# Designing a minibinder for a Nudix hydrolase domain

The target is a Nudix hydrolase domain-containing protein from Pseudomonadota.

Target sequence: MSVDKACPVVLRRREILEILAFEHPLAGLQLVKGSVEPGEPTDVAAARELFEEAGIQGTAVRALGTWRAPATGHLWAFHECHVAQPLPETWVHHAEDDGGHEFRFFWHPLMSEPGAAWHQLFKDALGFIRLSLATPD

Starting binder: MKNELYFVRWVKDGKTFWAYVLVDENGIIVDIEATDPEALKAKGMNFEDFLKSLGDNYIVTPEEEIEELIDKR

All structures and binding outcomes here are computer predictions, not measurements.

## 1. What does Thr61→Ile do on the binder's fourth strand?

Result: The mutation is predicted to diminish binding. Thr61 packs against target Leu26 and hydrogen-bonds to its backbone. Isoleucine keeps the packing but has no hydroxyl, and losing that bond is a likely cost. Binder Arg9 also lets go of target Pro25. The starting design remains the reference, the best design so far.

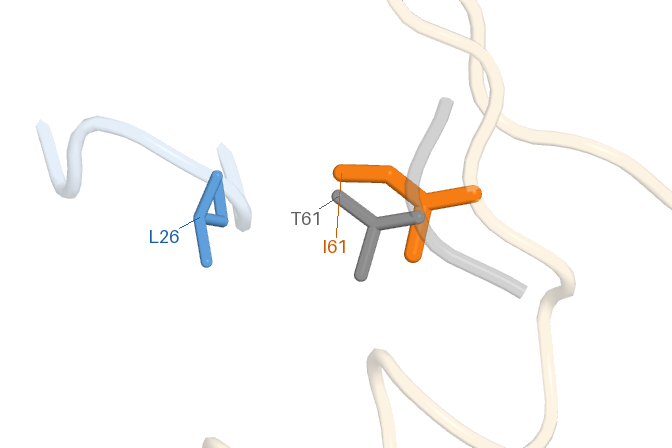
Thr61→Ile beside target Leu26, with the old side chain gray, the new one orange and target residues blue. In every panel, a dashed line is a polar contact in that particular model; the text counts only contacts that most of the models share.

## 2. How does Glu33→Ala affect the third strand?

Result: This variant is computed to be favorable and becomes the reference. Binder Glu33 forms a salt bridge with target Lys123, whereas alanine only grazes target Ala116. Elsewhere, binder Trp18 gains a hydrogen bond to target Glu23 and packing on Leu26, while binder Tyr20 loses its bond to the target's Ala27 backbone. The small side chain may let the sheet settle in a way that outweighs the salt bridge.

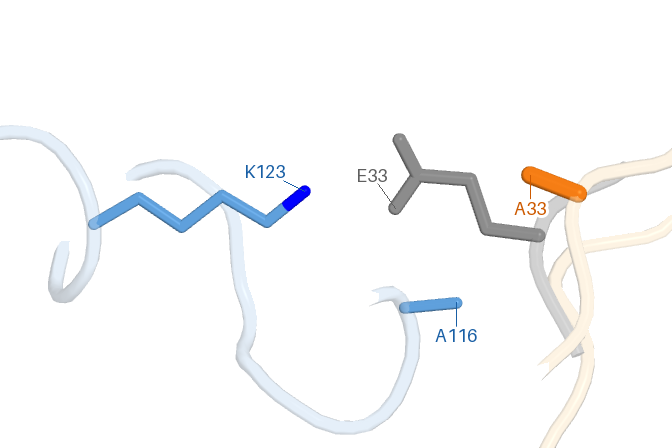
Glu33→Ala with target Ala116 and Lys123.

## 3. What happens to the third helix with Glu65→Lys/Ile66→Leu?

Result: The pair is predicted to boost binding, and both mutations carry forward. Ile66 packs on target Ala27, and leucine reaches His119 as well. Lys65 puts a positive charge near target Asp98, though they hardly touch in this model. Better packing and better charge matching are both plausible, and this variant cannot separate them.

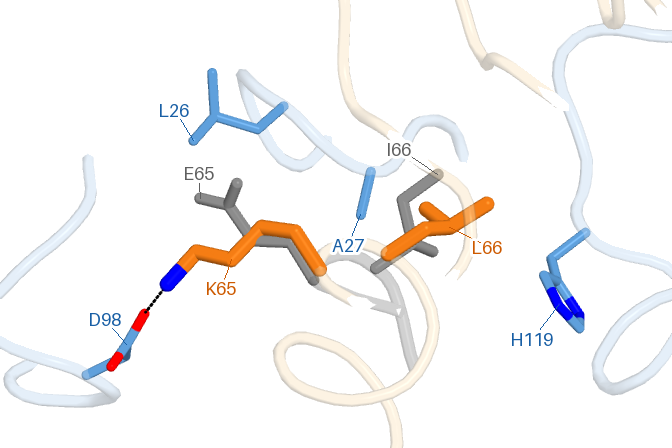
Glu65→Lys/Ile66→Leu with target Leu26, Ala27, Asp98 and His119.

## 4. Does Lys72→Arg matter at the end of that helix?

Result: Predicted binding is essentially unchanged, so Lys72 stays. Lysine skims target Asp98, and arginine skims both Asp97 and Asp98. Either offers a positive charge to this acidic loop, which may explain the tie.

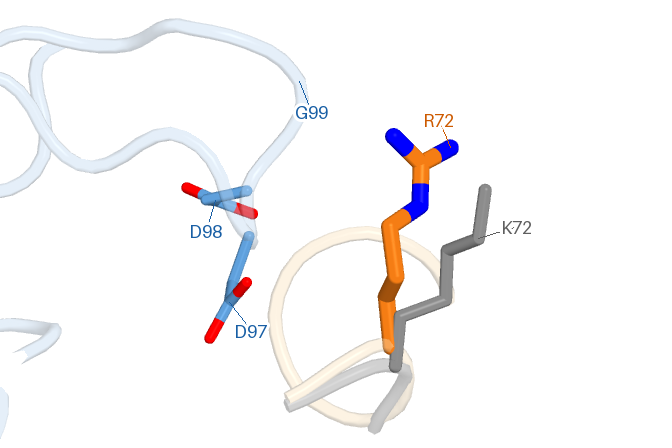
Lys72→Arg with target Asp97, Asp98 and Gly99.

## 5. What about Asp71→Pro next door?

Result: Proline is computed to be strongly unfavorable. In the reference, the backbone of binder Asp71 hydrogen-bonds to target Lys5, but the variant cannot be placed reliably on the target. Proline restricts the backbone and lacks the amide hydrogen a helix uses, so it probably distorts the binder's C-terminal end.

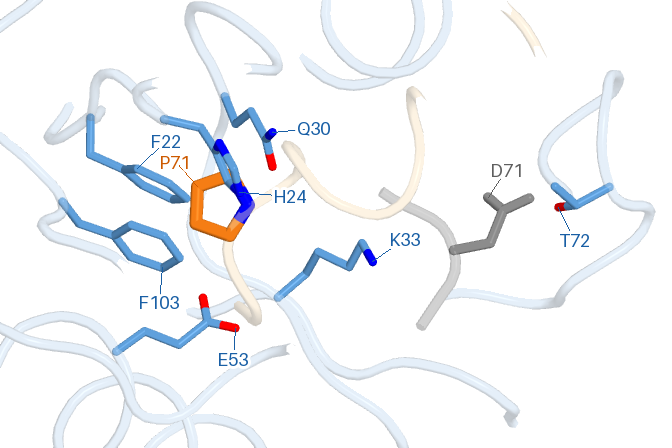
Asp71→Pro laid onto the reference pose, with target Phe22, His24, Gln30, Lys33, Glu53 and Phe103 among the residues drawn.

## 6. How does the second strand respond to Trp18→Ser?

Result: The mutation is predicted to diminish binding sharply. Binder Trp18 hydrogen-bonds to target Glu23 and packs against Glu23, Leu26, Gly28 and Ala117. Serine manages only a faint touch on Ala117. A new salt bridge from binder Arg9 to target Glu23 apparently cannot replace the broad surface of the indole ring.

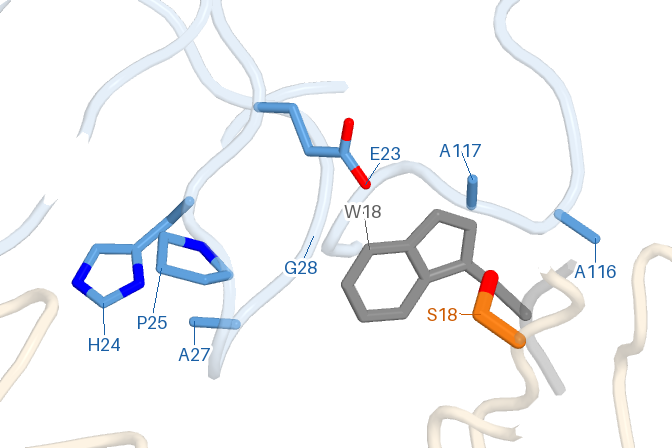
Trp18→Ser with target Glu23, Ala27, Gly28, Ala117 and their neighbors.

## 7. What comes of Ala34→Leu/Arg73→His?

Result: Together they are computed to be highly unfavorable. Arg73, the binder's last residue, forms a salt bridge with target Glu53, hydrogen-bonds to Gln30 and the Leu31 backbone, and packs on residues including Phe22 and Phe103. Histidine, shorter and mostly neutral, trades this network for contact with target Glu49.

On the third strand, Leu34 just brushes target Ala116, as alanine does. The lost arginine network is the more visible change, but either mutation could contribute.

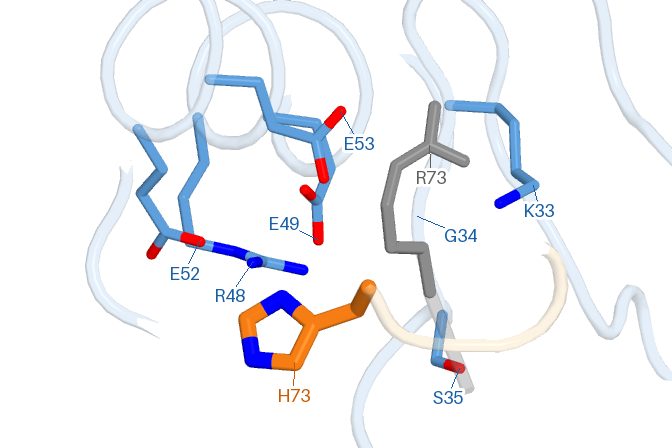
Arg73→His with target Lys33, Glu49, Glu53 and surrounding residues.

## 8. What is the effect of Thr61→Trp?

Result: A large drop in binding is predicted, and no dependable binding pose emerges. Like isoleucine, tryptophan removes the hydroxyl that bonds to the target's Leu26 backbone. It also adds considerable bulk, which may explain why it fares worse still.

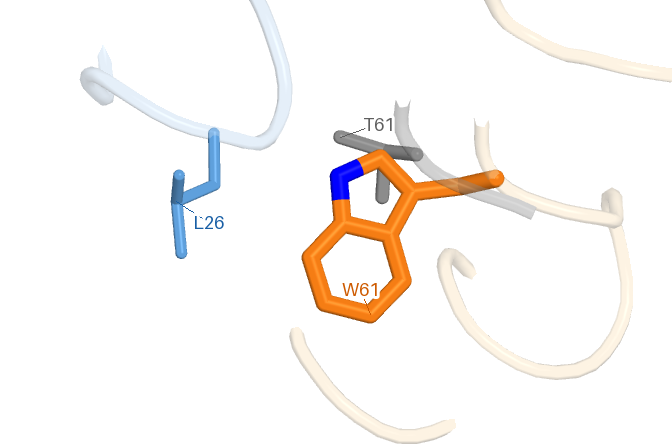
Thr61→Trp beside target Leu26.

## 9. What does Tyr20→Phe change on the second strand?

Result: Removing the hydroxyl is predicted to boost binding, and this variant becomes the reference. Binder Tyr20, whose hydrogen bond disappeared with Glu33→Ala, only lightly touches target Ala116, Trp118 and His119. Phenylalanine packs against Ala116 and His119. Without an unpartnered polar group to accommodate, the ring can probably sit closer.

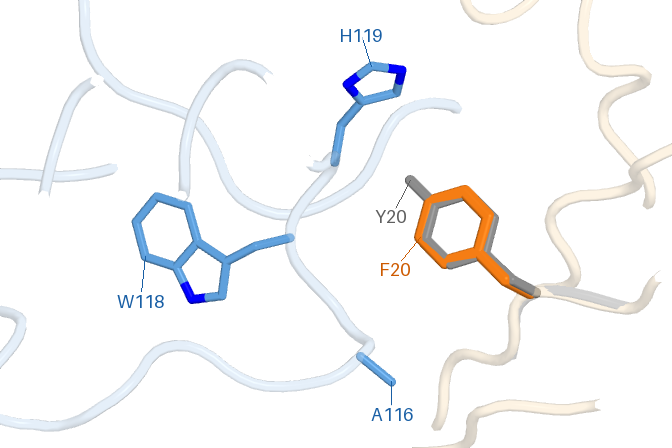
Tyr20→Phe with target Ala116, Trp118 and His119.

## 10. How does Arg73→Leu play out at the C-terminus?

Result: Leucine is computed to be very unfavorable, leaving the binder without a credible pose. It could in principle pack on target Phe22 and Phe103, but it cannot reproduce arginine's salt bridge to Glu53 or its side-chain hydrogen bonds. This site seems to need more than hydrophobic contact.

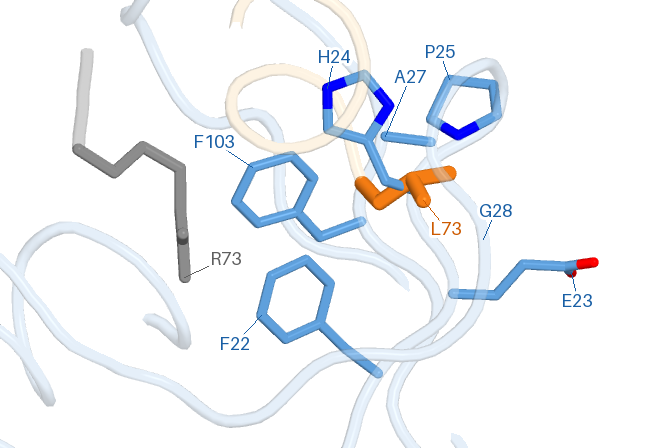
Arg73→Leu laid onto the reference pose, with target Phe22, His24, Phe103 and nearby residues.

## 11. What if Leu66→Ile restores the original residue?

Result: The reversal is predicted to diminish binding greatly. Binder Leu66 packs on target Ala27 and His119, while isoleucine only grazes them and Leu26. Binder Trp18 also loses its hydrogen bond to target Glu23.

The two side chains are the same size, so shape probably decides: isoleucine branches closer to the backbone and suits a helix less well. This suggests that leucine contributed to the gain in variant 3.

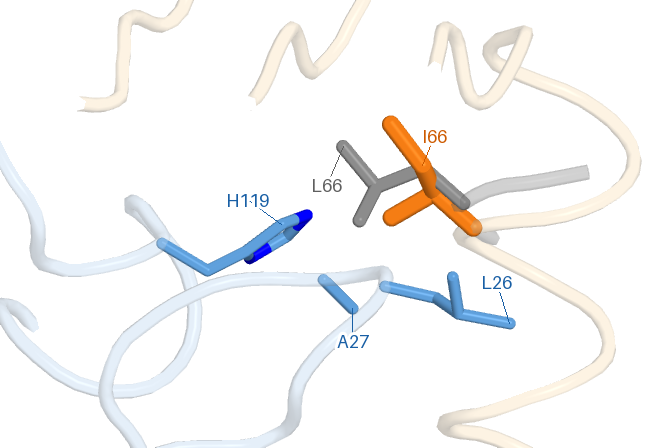
Leu66→Ile with target Leu26, Ala27 and His119.

## 12. Where does Ala33→Glu/Leu66→Asp lead?

Result: This combination is computed to be strongly unfavorable. Binder Glu33 recovers its salt bridge with target Lys123 and packs on Ala116. Binder Asp66 hydrogen-bonds to target His119 but gives up leucine's packing there and on Ala27. Earlier variants favor both residues being replaced, so each mutation may share the blame despite the new polar contacts.

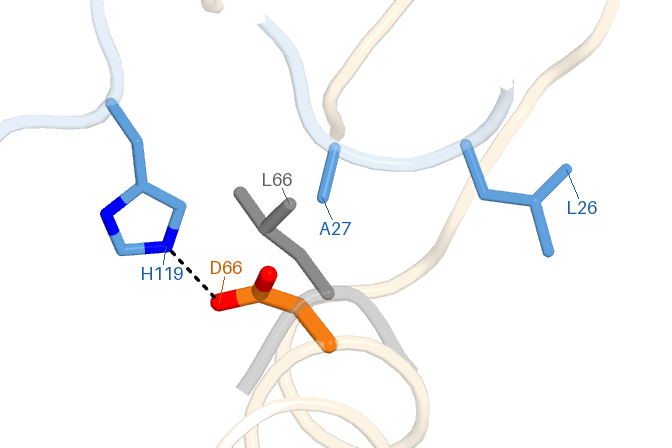
Leu66→Asp with target Leu26, Ala27 and His119.

## 13. How does the third helix take Ile70→Glu/Asp71→Asn?

Result: Predicted binding falls steeply, with no trustworthy pose. Binder Ile70 packs on target His119 and Phe122, and its backbone hydrogen-bonds to target Lys33. Glutamate would bring a charge to that packing site. Asparagine is a milder change and could in principle keep Asp71's backbone bond to target Lys5, but the two effects are not separated.

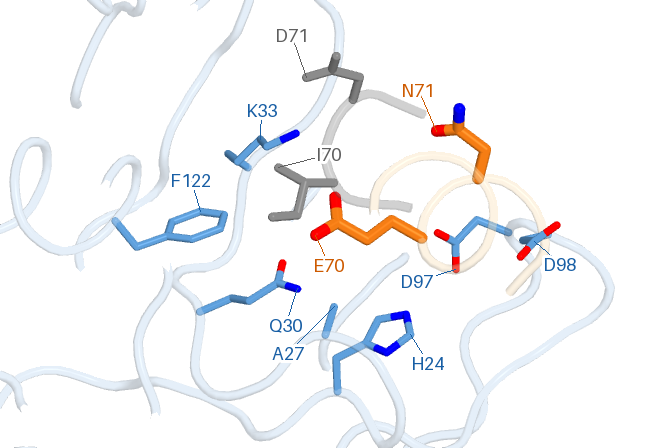
Ile70→Glu/Asp71→Asn laid onto the reference pose, with target residues including Lys33, Asp97, Asp98 and Phe122.

## 14. What does Arg73→Met do?

Result: Methionine is predicted to diminish binding substantially. Long and flexible, it still packs on target Phe22 and Phe103, adds His24, and keeps a backbone bond to Lys33. Gone are the Glu53 salt bridge and the hydrogen bonds to Gln30, Leu31 and Lys5. Together with the leucine and histidine variants, this points to arginine's charged, hydrogen-bonding tip as the key feature.

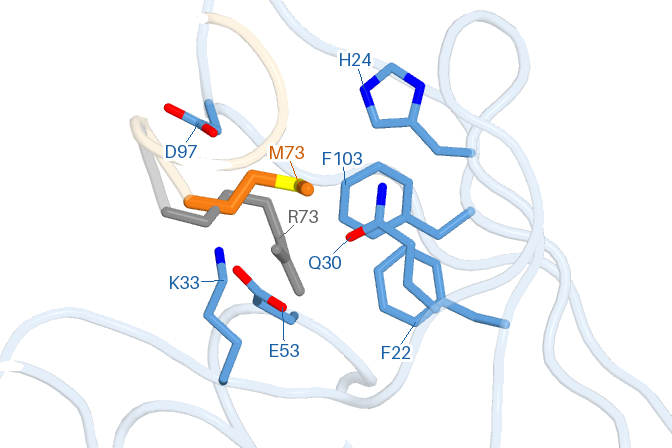
Arg73→Met with target Phe22, His24, Gln30, Lys33, Glu53, Asp97 and Phe103.

## 15. Does Ile59→Val register on the fourth strand?

Result: The mutation is computed to be about neutral, and Ile59 is kept. Isoleucine packs on target Leu26, which the shorter valine scarcely reaches. That contact appears dispensable when the replacement is still nonpolar and well suited to a strand.

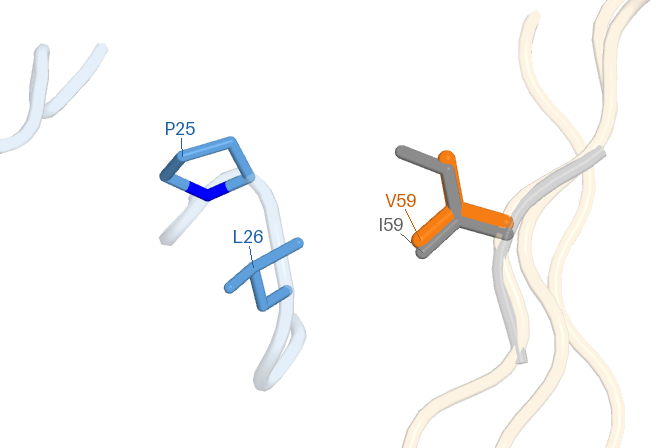
Ile59→Val with target Pro25 and Leu26.

## 16. What follows from Ala34→Gly on the third strand?

Result: Glycine is computed to be highly unfavorable. Both residues make only glancing contact with target Ala116, so the contacts do not explain the drop. One possibility is that glycine's flexibility loosens the binder's sheet.

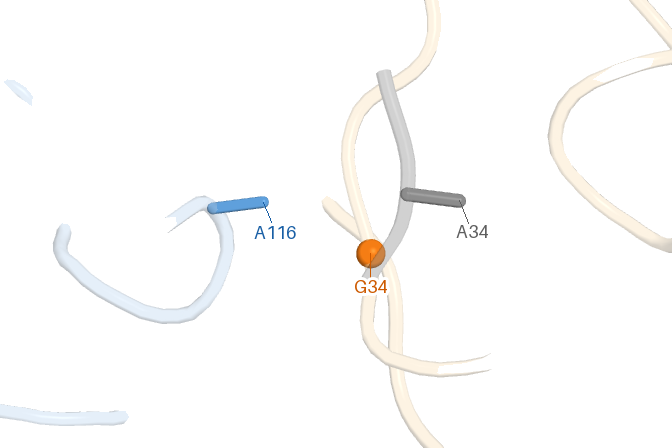
Ala34→Gly beside target Ala116.

## 17. What is the outcome of Ile70→Phe/Asp71→Phe?

Result: The double mutation is predicted to diminish binding severely, and the model finds no convincing pose. Two large rings may crowd the helix end, where binder Ile70 meets target His119 and Phe122 and both backbones bond to target lysines. Neither mutation can be singled out.

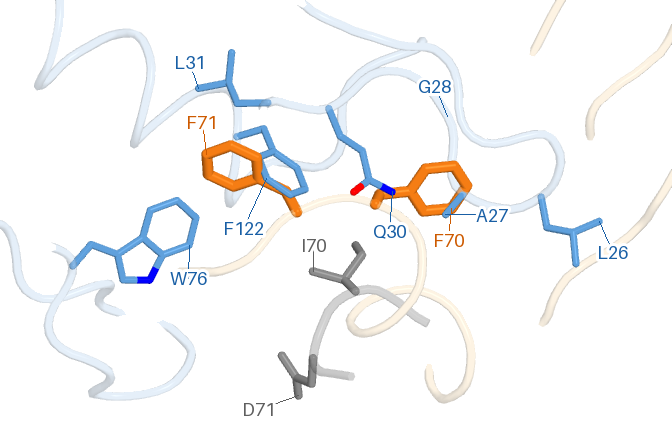
Ile70→Phe/Asp71→Phe laid onto the reference pose, with target Leu26, Ala27, Gln30, Trp76 and Phe122 among those drawn.

## 18. How does Ile59→Thr fare?

Result: Threonine is computed to be very unfavorable. It makes no consistent target contact, and binder Trp18 loses its bond to target Glu23 and its packing on Leu26. Valine is nearly the same shape and is tolerated, so the likely problem is a hydroxyl in a nonpolar spot.

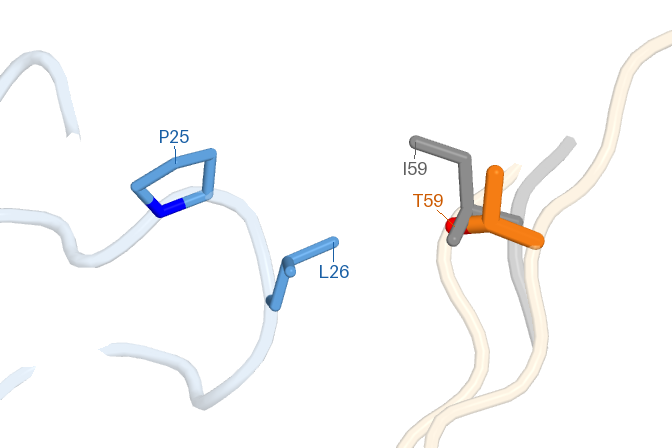
Ile59→Thr with target Pro25 and Leu26.

## The final design

The best design overall is variant 9, carrying Tyr20→Phe/Glu33→Ala/Glu65→Lys/Ile66→Leu. It is predicted to bind far better than the starting design, and its interface is modelled with confidence.

Final binder: MKNELYFVRWVKDGKTFWAFVLVDENGIIVDIAATDPEALKAKGMNFEDFLKSLGDNYIVTPEEKLEELIDKR

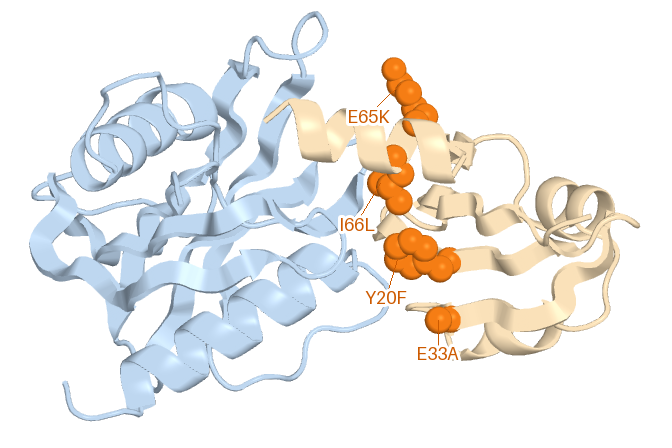
The final complex, with the target pale blue, the binder pale orange and side chains that differ from the start as orange spheres.

## What this target wants from a binder

The predictions favor arginine at binder position 73, pairing with target Glu53 and hydrogen-bonding to Gln30 and Leu31. Just before it, they favor keeping Ile70 against target His119 and Phe122, and Asp71 with its backbone bond to Lys5. Binder Lys65 and Lys72 both form salt bridges with target Asp98 in the final model, though Lys65 is never tested alone and arginine serves equally at 72.

Across target residues 23–28 and 116–119, the preference is for closely fitted, mostly nonpolar side chains: tryptophan at binder position 18, phenylalanine at 20, leucine at 66, and isoleucine or valine at 59. Threonine suits 61, where it bonds to the target's Leu26 backbone, and alanine suits 33 and 34.

The predictions argue against replacing Arg73, shrinking Trp18, or placing proline at 71, glycine at 34, isoleucine at 66, threonine at 59 or a larger hydrophobic residue at 61. They also warn against valuing a salt bridge for its own sake, since the design computes better without the one to target Lys123.